Student: Which surface of the target, a HIRAN domain-containing protein from Curtobacterium, does this 94-residue minibinder cover?

Target: MHDQALWFEEETTGQLVNVANGKLRSLGLWTGQLRGTEYLALIIKHADLSPGAALSLVREPDNEADPYAVCVHADAGPVGYVNKRMARPLAKELDAGVSLRAVSLGGRRWMAADPDVVAWLLGRRT

Starting binder: SKINLPLNLKIVLISEEIYKELEEKVLKKAFEKRYKKLKELNEKYGGKLFEDDEDIEDVAEELAGDFDDEEAELVKKIKEKYKGEIIENFPFKN

Modelled complex:
Amino acid sequence: MHDQALWFEEETTGQLVNVANGKLRSLGLWTGQLRGTEYLALIIKHADLSPGAALSLVREPDNEADPYAVCVHADAGPVGYVNKRMARPLAKELDAGVSLRAVSLGGRRWMAADPDVVAWLLGRRT
Amino acid sequence: SKINLPLNLKIVLISEEIYKELEEKVLKKAFEKRYKKLKELNEKYGGKLFEDDEDIEDVAEELAGDFDDEEAELVKKIKEKYKGEIIENFPFKN
Repeated sequence: MHDQALWFEEETTGQLVNVANGKLRSLGLWTGQLRGTEYLALIIKHADLSPGAALSLVREPDNEADPYAVCVHADAGPVGYVNKRMARPLAKELDAGVSLRAVSLGGRRWMAADPDVVAWLLGRRT
Repeated sequence: SKINLPLNLKIVLISEEIYKELEEKVLKKAFEKRYKKLKELNEKYGGKLFEDDEDIEDVAEELAGDFDDEEAELVKKIKEKYKGEIIENFPFKN
């Protein structure tokens, strides 16, 4: 069970879709790998980052390195950051009050979207 | 792009064994290929296309997520090799 990961699959072709695929954003899906994890190794060790585990996207407007920083929190606390290029548009959505649900995909990967979209994806059957 | 995502996307659970093979045989190489090309392009334009190396990494990661034909074929072969280990209808508590 350790290091299992959720992946996307396109049903018509059966093709596995990399979580990093930028076209997922056009469907309202934010996805990525956790960044800046080197400083958070202890928290990560104790966090629930199993597939489907709940995460939070936490804005850090006072972050001196990047005012658009978006920190990812798990149950045990901060576990990483959204990459800089994605953080800018994502921060604008969060600051505008857009409701996003975030979950772990395993393998230190995450996704976020409208809560109904996340529920639909997690509830899909073949 | 080959991916048609709107209504036919689902989530599957892959084992550690499949993930490790995808990472080593496909994902790392796909990233390195795009990163190298972007570094070369940035140098051609005097180092001014991107803010820094992190910016290049972010773009390369995104582009590498869209597999080319060779990469997609290798992913298909890996998926077929481990066909019975991909879980398509697993429950989530949320």

Tutor: It lies along the target's strand from Ala5 to Glu9, pairing backbones with it, and extends over the loop around Leu16 and a basic patch of Arg35, Lys84 and Arg85. Nothing here was made or tested: structures and outcomes alike are computed. Substitutions are always in the binder, and each variant is compared with the reference, the best design so far.

Student: Binder Leu9 rests against target Phe8 and has a backbone hydrogen bond to Arg124, while binder Leu22 touches target Trp7. Does p.Leu9Ile + p.Leu22Asn retain, exceed or fall short of the reference's binding?

Tutor: It is predicted to fall short. Ile9 keeps Phe8 and reaches target Leu24 and Leu27 but loses the hydrogen bond, and Asn22 leaves Trp7. A polar amide probably covers that ring poorly, though either substitution could be responsible.

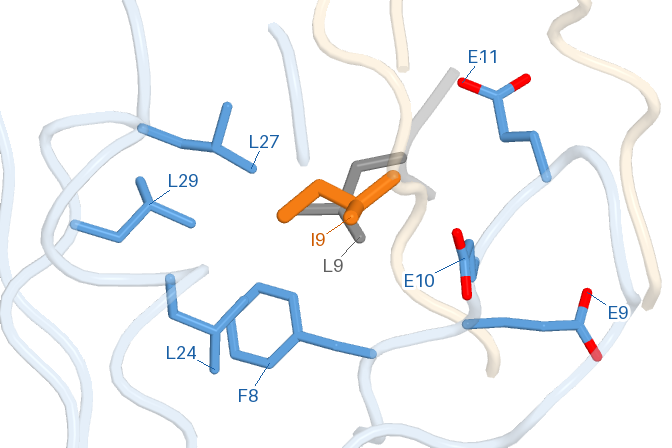
Close-up of p.Leu9Ile near target Phe8, Leu24 and Leu27, with the old side chain gray, the new one orange and target residues blue. In every panel, a dashed line is a polar contact in that particular model; the description keeps to bonds found in a majority of the models.

Student: Binder Asp53 has no lasting partner, and Val75 touches target Leu16. Is p.Asp53Glu + p.Val75Leu a gain-of-binding variant?

Tutor: Yes, it gains predicted binding and becomes the reference. Glu53 also stays free, Leu75 still meets Leu16, and binder Glu62 acquires a salt bridge with target Arg85. That bridge may help, but neither substitution can be credited alone.

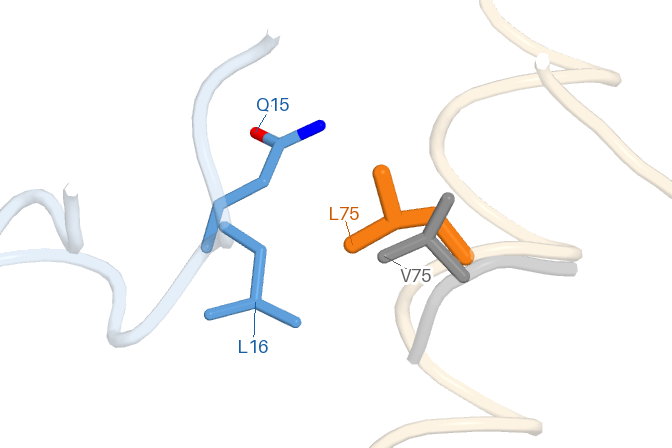
The p.Val75Leu site beside target Gln15 and Leu16.

Student: Binder Leu5 lies against target Val117 and Trp120, and Glu61 forms a salt bridge with target Arg35. Does p.Leu5Val + p.Glu61Arg hurt binding?

Tutor: Yes, badly, in the model. Val5 keeps only Trp120, and neighbouring binder Pro6 loses target Val117, Trp120 and Leu121. Arg61 merely grazes target Ala20 and Gln33. A loosened hydrophobic patch and a broken charge pair probably both contribute.

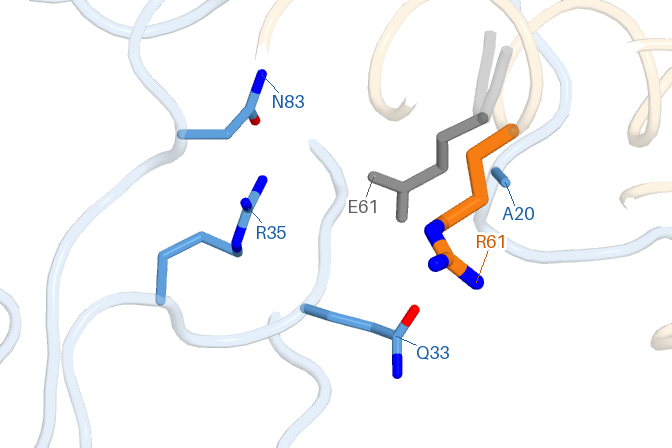
The p.Glu61Arg site with target Ala20, Gln33 and Arg35.

Student: Binder Pro6 nestles among target Leu27, Val117, Trp120 and Leu121. Binder Glu16 has a backbone hydrogen bond with target Asp3, despite their like charges. With p.Pro6Arg + p.Glu16Asn, does binding drop?

Tutor: Yes, predicted binding drops. Asn16 keeps the backbone bond without the repulsion, but Arg6 finds no stable partner. Replacing a compact nonpolar ring with a long charged chain is the likelier problem.

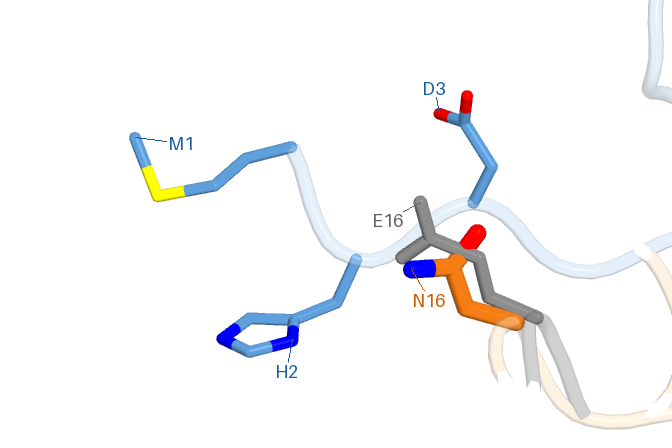
The p.Glu16Asn site beside target His2 and Asp3.

Student: Binder Glu62 pairs with target Arg85. Would you expect p.Glu62Val to destabilise the complex?

Tutor: Yes, the complex is predicted to be less stable. Val62 only brushes target Ala20 and cannot form a salt bridge, suggesting that the negative charge is useful here.

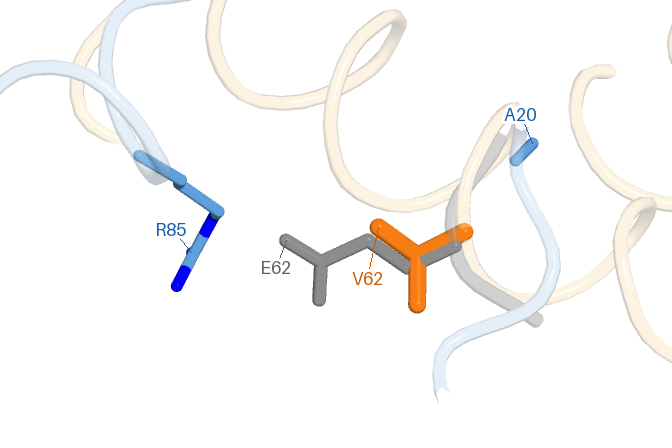
The p.Glu62Val site with target Ala20 and Arg85.

Student: Binder Val12 pairs backbones with target Trp7 and touches both Trp7 and Glu9, while Glu16 still sits by target Asp3. Is p.Val12Thr + p.Glu16Gln neutral for binding?

Tutor: No, it is computed to be detrimental. Thr12 stays on Trp7 but loses Glu9, and Gln16 adds a hydrogen bond to target His2's backbone. Threonine's hydroxyl may suit this spot less than valine's methyl. Still, both variants that neutralise Glu16 lose, so that substitution is not cleared.

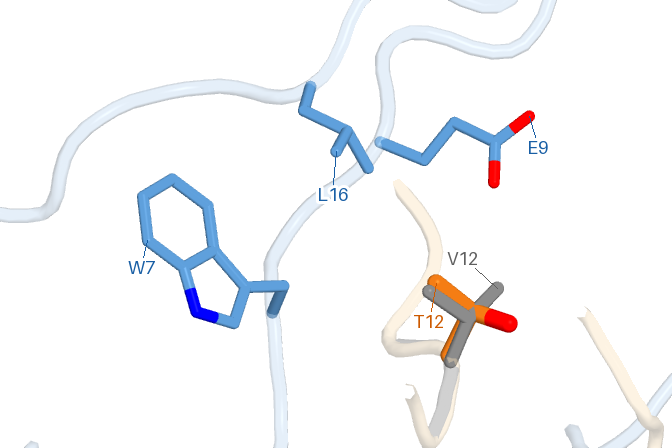
The p.Val12Thr site with target Trp7, Glu9 and Leu16.

Student: Take p.Glu61Arg alone, at the position bridging to target Arg35. How does it compare with the reference?

Tutor: Its predicted binding falls short. Arg61 puts positive charge beside Arg35, which pairs with binder Glu54, and binder Asp58 loses its hydrogen bonds to the backbone of target Lys84 and Arg85. The charge reversal seems to unsettle the network. The loss is smaller than with p.Leu5Val included, suggesting that Leu5 matters too.

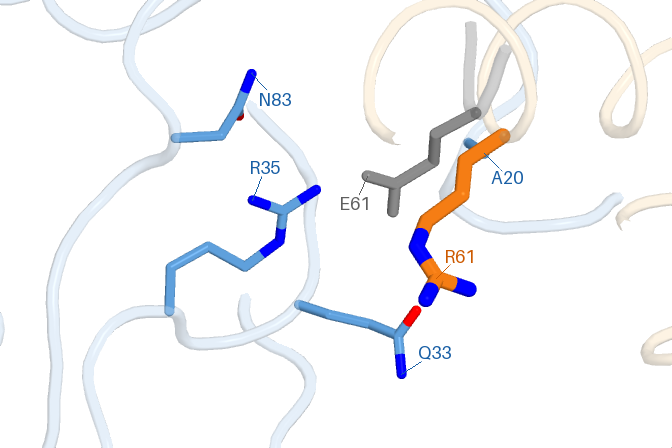
The p.Glu61Arg site near target Arg35 and Asn83.

Student: Besides those backbone bonds, binder Asp58 bridges to target Arg35 and touches Asn83 and Arg85. Binder Asn94 just skims target Gly52 and Arg101. Does p.Asp58Trp + p.Asn94Asp count as a gain?

Tutor: No, it loses binding in the prediction. Trp58 spreads over the basic patch without the salt bridge or hydrogen bonds, and Asp94 has no consistent partner. Bulk probably cannot replace the carboxylate, although Asp94 may share the blame.

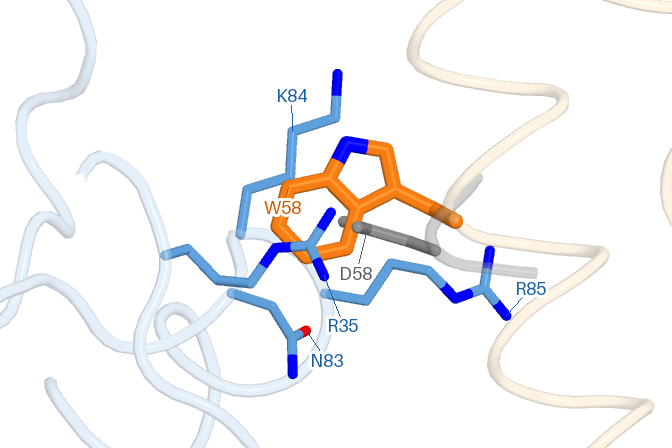
The p.Asp58Trp site among target Arg35, Asn83, Lys84 and Arg85.

Student: Given Asn94's faint contacts with target Gly52 and Arg101, does p.Asn94Val alone do harm?

Tutor: Yes, it hurts predicted binding. Val94 instead grazes target Arg124 and Arg125. Such light contacts do not explain the loss.

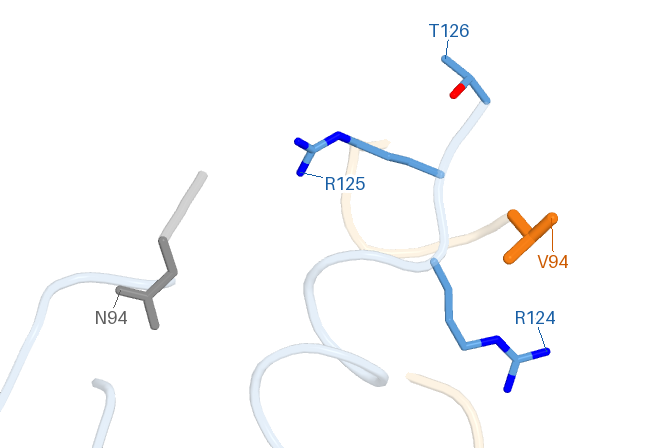
The p.Asn94Val site near target Arg124 and Arg125, with the old binder laid onto the new pose.

Student: With Asp58 in the basic patch and Leu75 against target Leu16, judge p.Asp58Gln + p.Leu75Lys: does binding drop?

Tutor: Yes, it drops steeply in the model. Gln58 keeps the backbone bond to target Arg85 but loses the one to Lys84 and the Arg35 bridge. Lys75 hydrogen-bonds to target Gln15 and the Leu16 backbone, while binder Phe67 leaves target Asn18. The new bonds apparently cannot offset removing an acid and charging a nonpolar position.

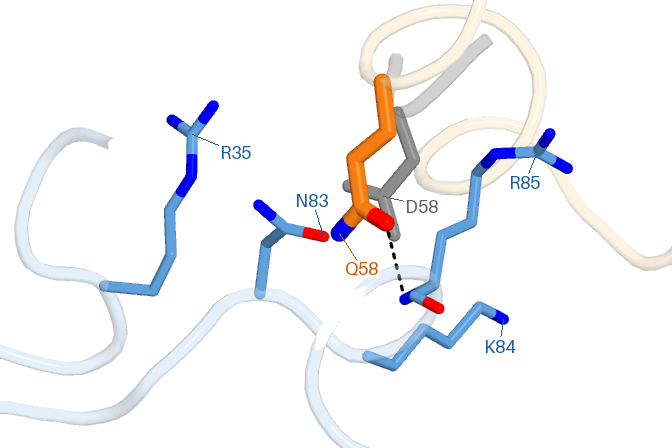
The p.Asp58Gln site with target Arg35, Lys84 and Arg85.

Student: Would p.Glu61Leu, an uncharged replacement for target Arg35's partner, destabilise the complex?

Tutor: Yes, it is likely destabilised, by the prediction. Leu61 hardly reaches target Ala20 and Gln33. Binder Glu57 takes up Arg35, yet Asp58 again loses its backbone bonds. Since leucine and arginine both lose, the missing acid looks like the shared cause.

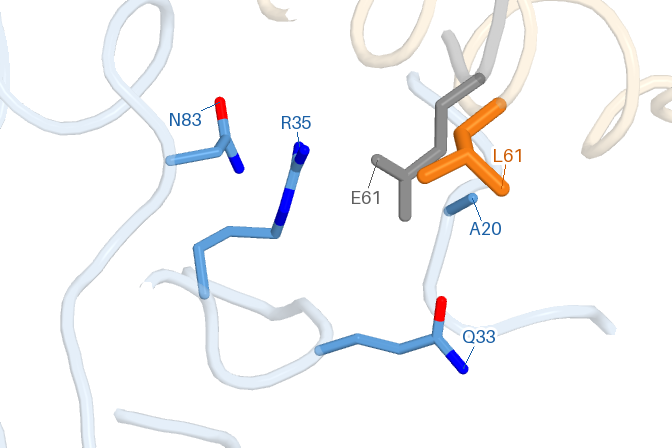
The p.Glu61Leu site with target Ala20, Gln33 and Arg35.

Student: Binder Ile18 makes no regular contact with the target. Is p.Ile18Phe neutral?

Tutor: No, it is predicted to be beneficial and becomes the reference. Phe18 reaches target Leu16, and binder Tyr19 gains contact with target Ala5 and a hydrogen bond to Arg109, though Glu16 loses its backbone bond to target Asp3. The larger ring plausibly covers nonpolar surface that isoleucine could not reach.

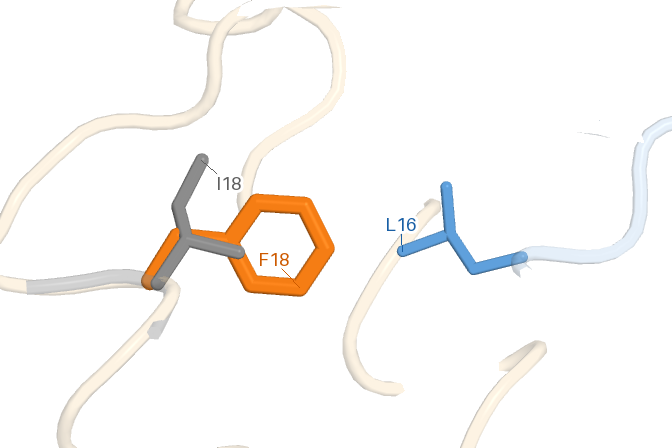
The p.Ile18Phe site beside target Leu16.

Student: Binder Asp55 bridges to target Arg85, and Asn89 is only lightly in touch with target Arg125. Where does p.Asp55Tyr + p.Asn89Tyr stand against the reference?

Tutor: It retains about the same predicted binding, and the reference stays. Tyr55 lies against Arg85 and hydrogen-bonds to it. Tyr89 meets target Leu6, while binder Phe90 loses Leu6 and Phe92 loses target Gly52. Gains and losses may simply cancel.

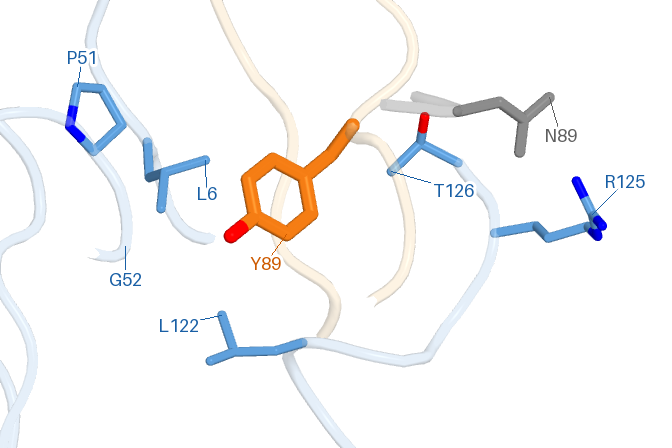
The p.Asn89Tyr site with target Leu6, Gly52 and Arg125.

Student: Binder Leu13 contacts target Gln4, Ala5, Leu6 and Pro51. Should p.Leu13Ala be considered a gain?

Tutor: No, it loses modelled binding. Ala13 misses Pro51 and scarcely meets the others, and binder Tyr19 loses its bond to target Arg109. A methyl group is probably too small to fill this space.

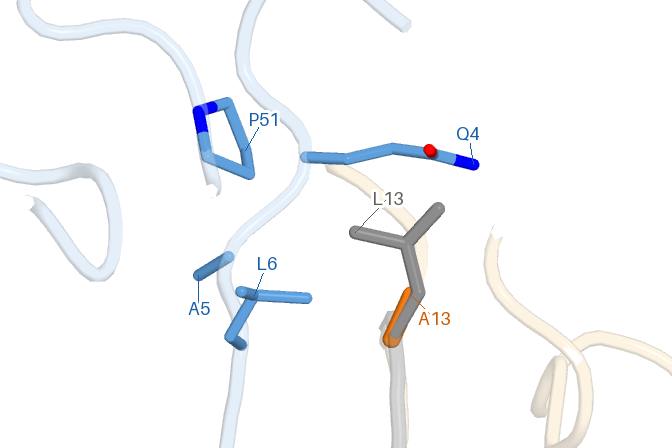
The p.Leu13Ala site with target Gln4, Ala5, Leu6 and Pro51.

Student: Binder Ile11 sits among target Leu6, Phe8, Met111 and Leu121. Binder Tyr19 touches target His2, Ala5, Trp7 and Gly107, and hydrogen-bonds to Arg109. Does p.Ile11Leu + p.Tyr19Phe hurt binding?

Tutor: No, it helps in the prediction, and both substitutions enter the reference. Leu11 keeps the same neighbours. Phe19 keeps Ala5, Trp7 and Gly107 but gives up His2 and Arg109, so that hydrogen bond appears dispensable. The contacts do not reveal the source of the gain.

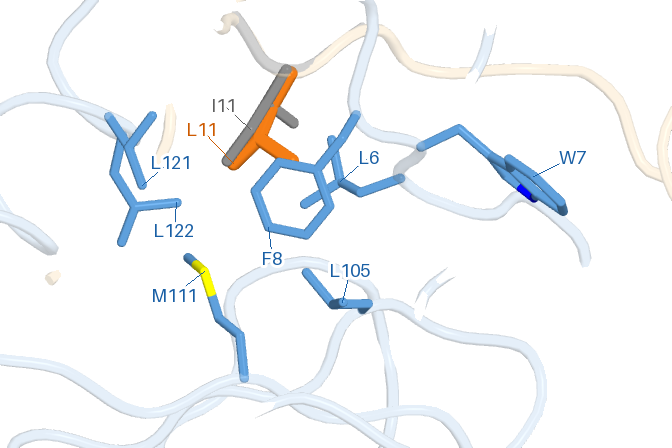
The p.Ile11Leu site among target Leu6, Phe8, Met111 and Leu121.

Student: Leu11 occupies that pocket, and Leu75 touches target Leu16. Does binding drop with the reversions p.Leu11Ile + p.Leu75Val?

Tutor: No, predicted binding holds about steady, and the reference is kept. Both residues keep their partners, although binder Phe67 loses target Asn18. Either branched side chain seems acceptable at each site. That hints that Phe19 drove the preceding gain, without isolating it.

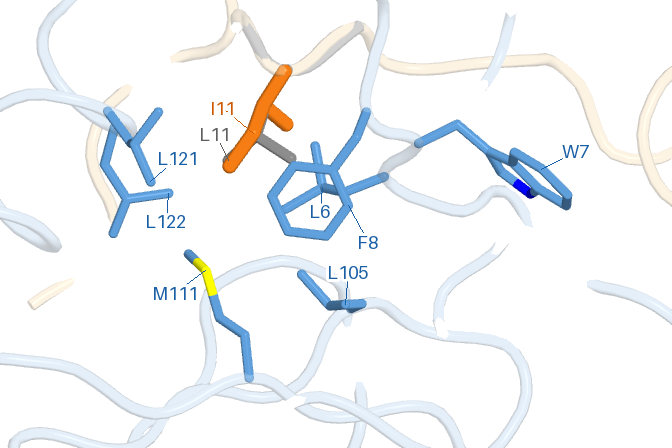
The p.Leu11Ile site with target Leu6, Phe8, Met111 and Leu121.

Student: Would you expect p.Leu11Val, in the same pocket, to destabilise the complex?

Tutor: No, computed stability stays about the same, so Leu11 remains. Val11 keeps only target Phe8. The pocket seems to tolerate some shrinkage, though the contacts alone would suggest a loss.

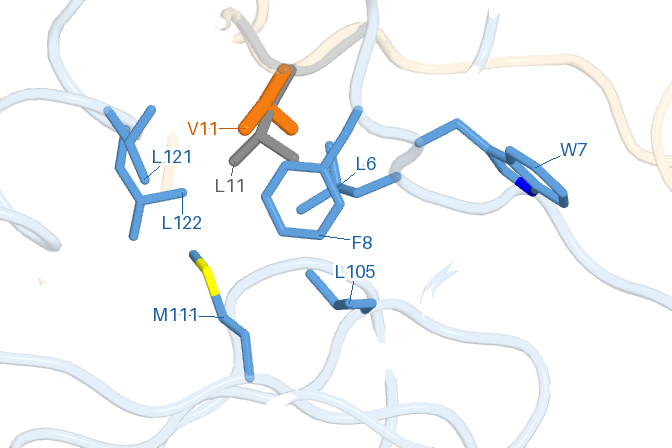
The p.Leu11Val site with target Phe8, Met111 and Leu121.

Student: Binder Leu13 spans target Gln4 to Leu6 and Pro51, and Phe19 touches target Ala5, Trp7 and Gly107. Is p.Leu13Ala + p.Phe19Tyr a neutral change?

Tutor: No, the model finds it detrimental. Ala13 keeps just Gln4, Tyr19 loses Gly107, and binder Leu11 slips off target Leu6. Since p.Leu13Ala already loses alone, it could account for this, leaving tyrosine's share uncertain.

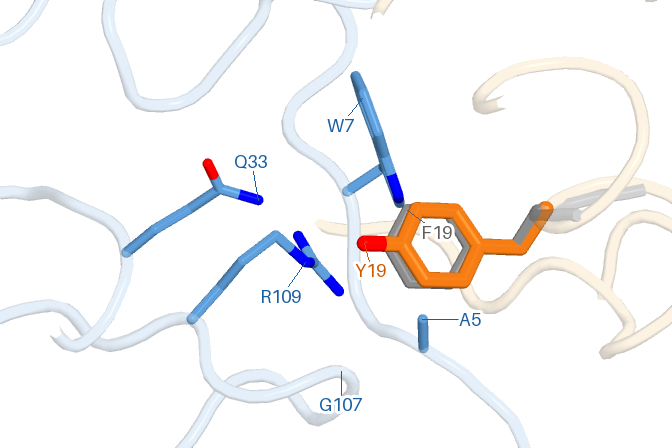
The p.Phe19Tyr site with target Ala5, Trp7 and Gly107.

Student: Leu11 contacts target Leu6, Phe8, Met111 and Leu121. Does p.Leu11Ala retain, exceed or fall short of the reference's binding?

Tutor: It falls short in the prediction. Ala11 touches Leu6 and Phe8 but neither Met111 nor Leu121, and binder Leu13 loses target Ala5. Valine also misses that pair without penalty, so the likelier issue is too little nonpolar bulk overall.

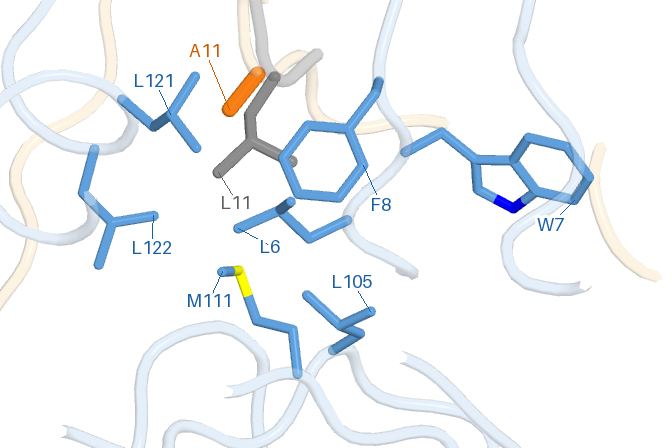
The p.Leu11Ala site with target Leu6, Phe8, Met111 and Leu121.

Student: Which design is best overall?

Tutor: The one carrying p.Ile11Leu + p.Ile18Phe + p.Tyr19Phe + p.Asp53Glu + p.Val75Leu. It is predicted to bind far better than the start, with a confidently modelled interface.

Final binder: SKINLPLNLKLVLISEEFFKELEEKVLKKAFEKRYKKLKELNEKYGGKLFEDEEDIEDVAEELAGDFDDEEAELLKKIKEKYKGEIIENFPFKN

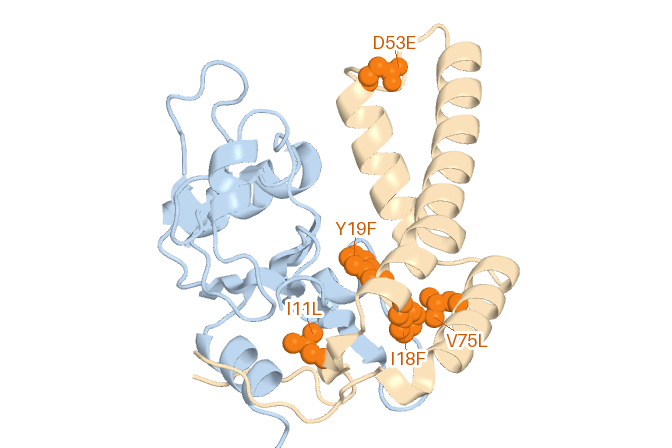
The whole final complex, with the target pale blue, the binder pale orange and side chains that differ from the start as orange spheres.

Student: What does this target want from a binder?

Tutor: The predictions favor a strand paired with target Ala5, Trp7 and Glu9 and surrounded by nonpolar side chains. Binder position 11 accepts leucine, isoleucine or valine, and position 13 prefers leucine to alanine. Phe18 reaching target Leu16 is the clearest single gain. Phe19 by target Trp7 and leucine or valine at 75 fit well. Binder Leu5, Pro6, Val12 and Leu22 look worth keeping, though that evidence comes from paired substitutions.

At the target's Arg35, Lys84 and Arg85, the predictions favor acids: binder Glu61, Glu62 and probably Asp58, with more freedom at 55. They weigh against neutralising or reversing those charges, shrinking 11 or 13 to alanine, and putting valine at 94. Polar or charged residues on the hydrophobic contacts also look best avoided, even when they bring new hydrogen bonds.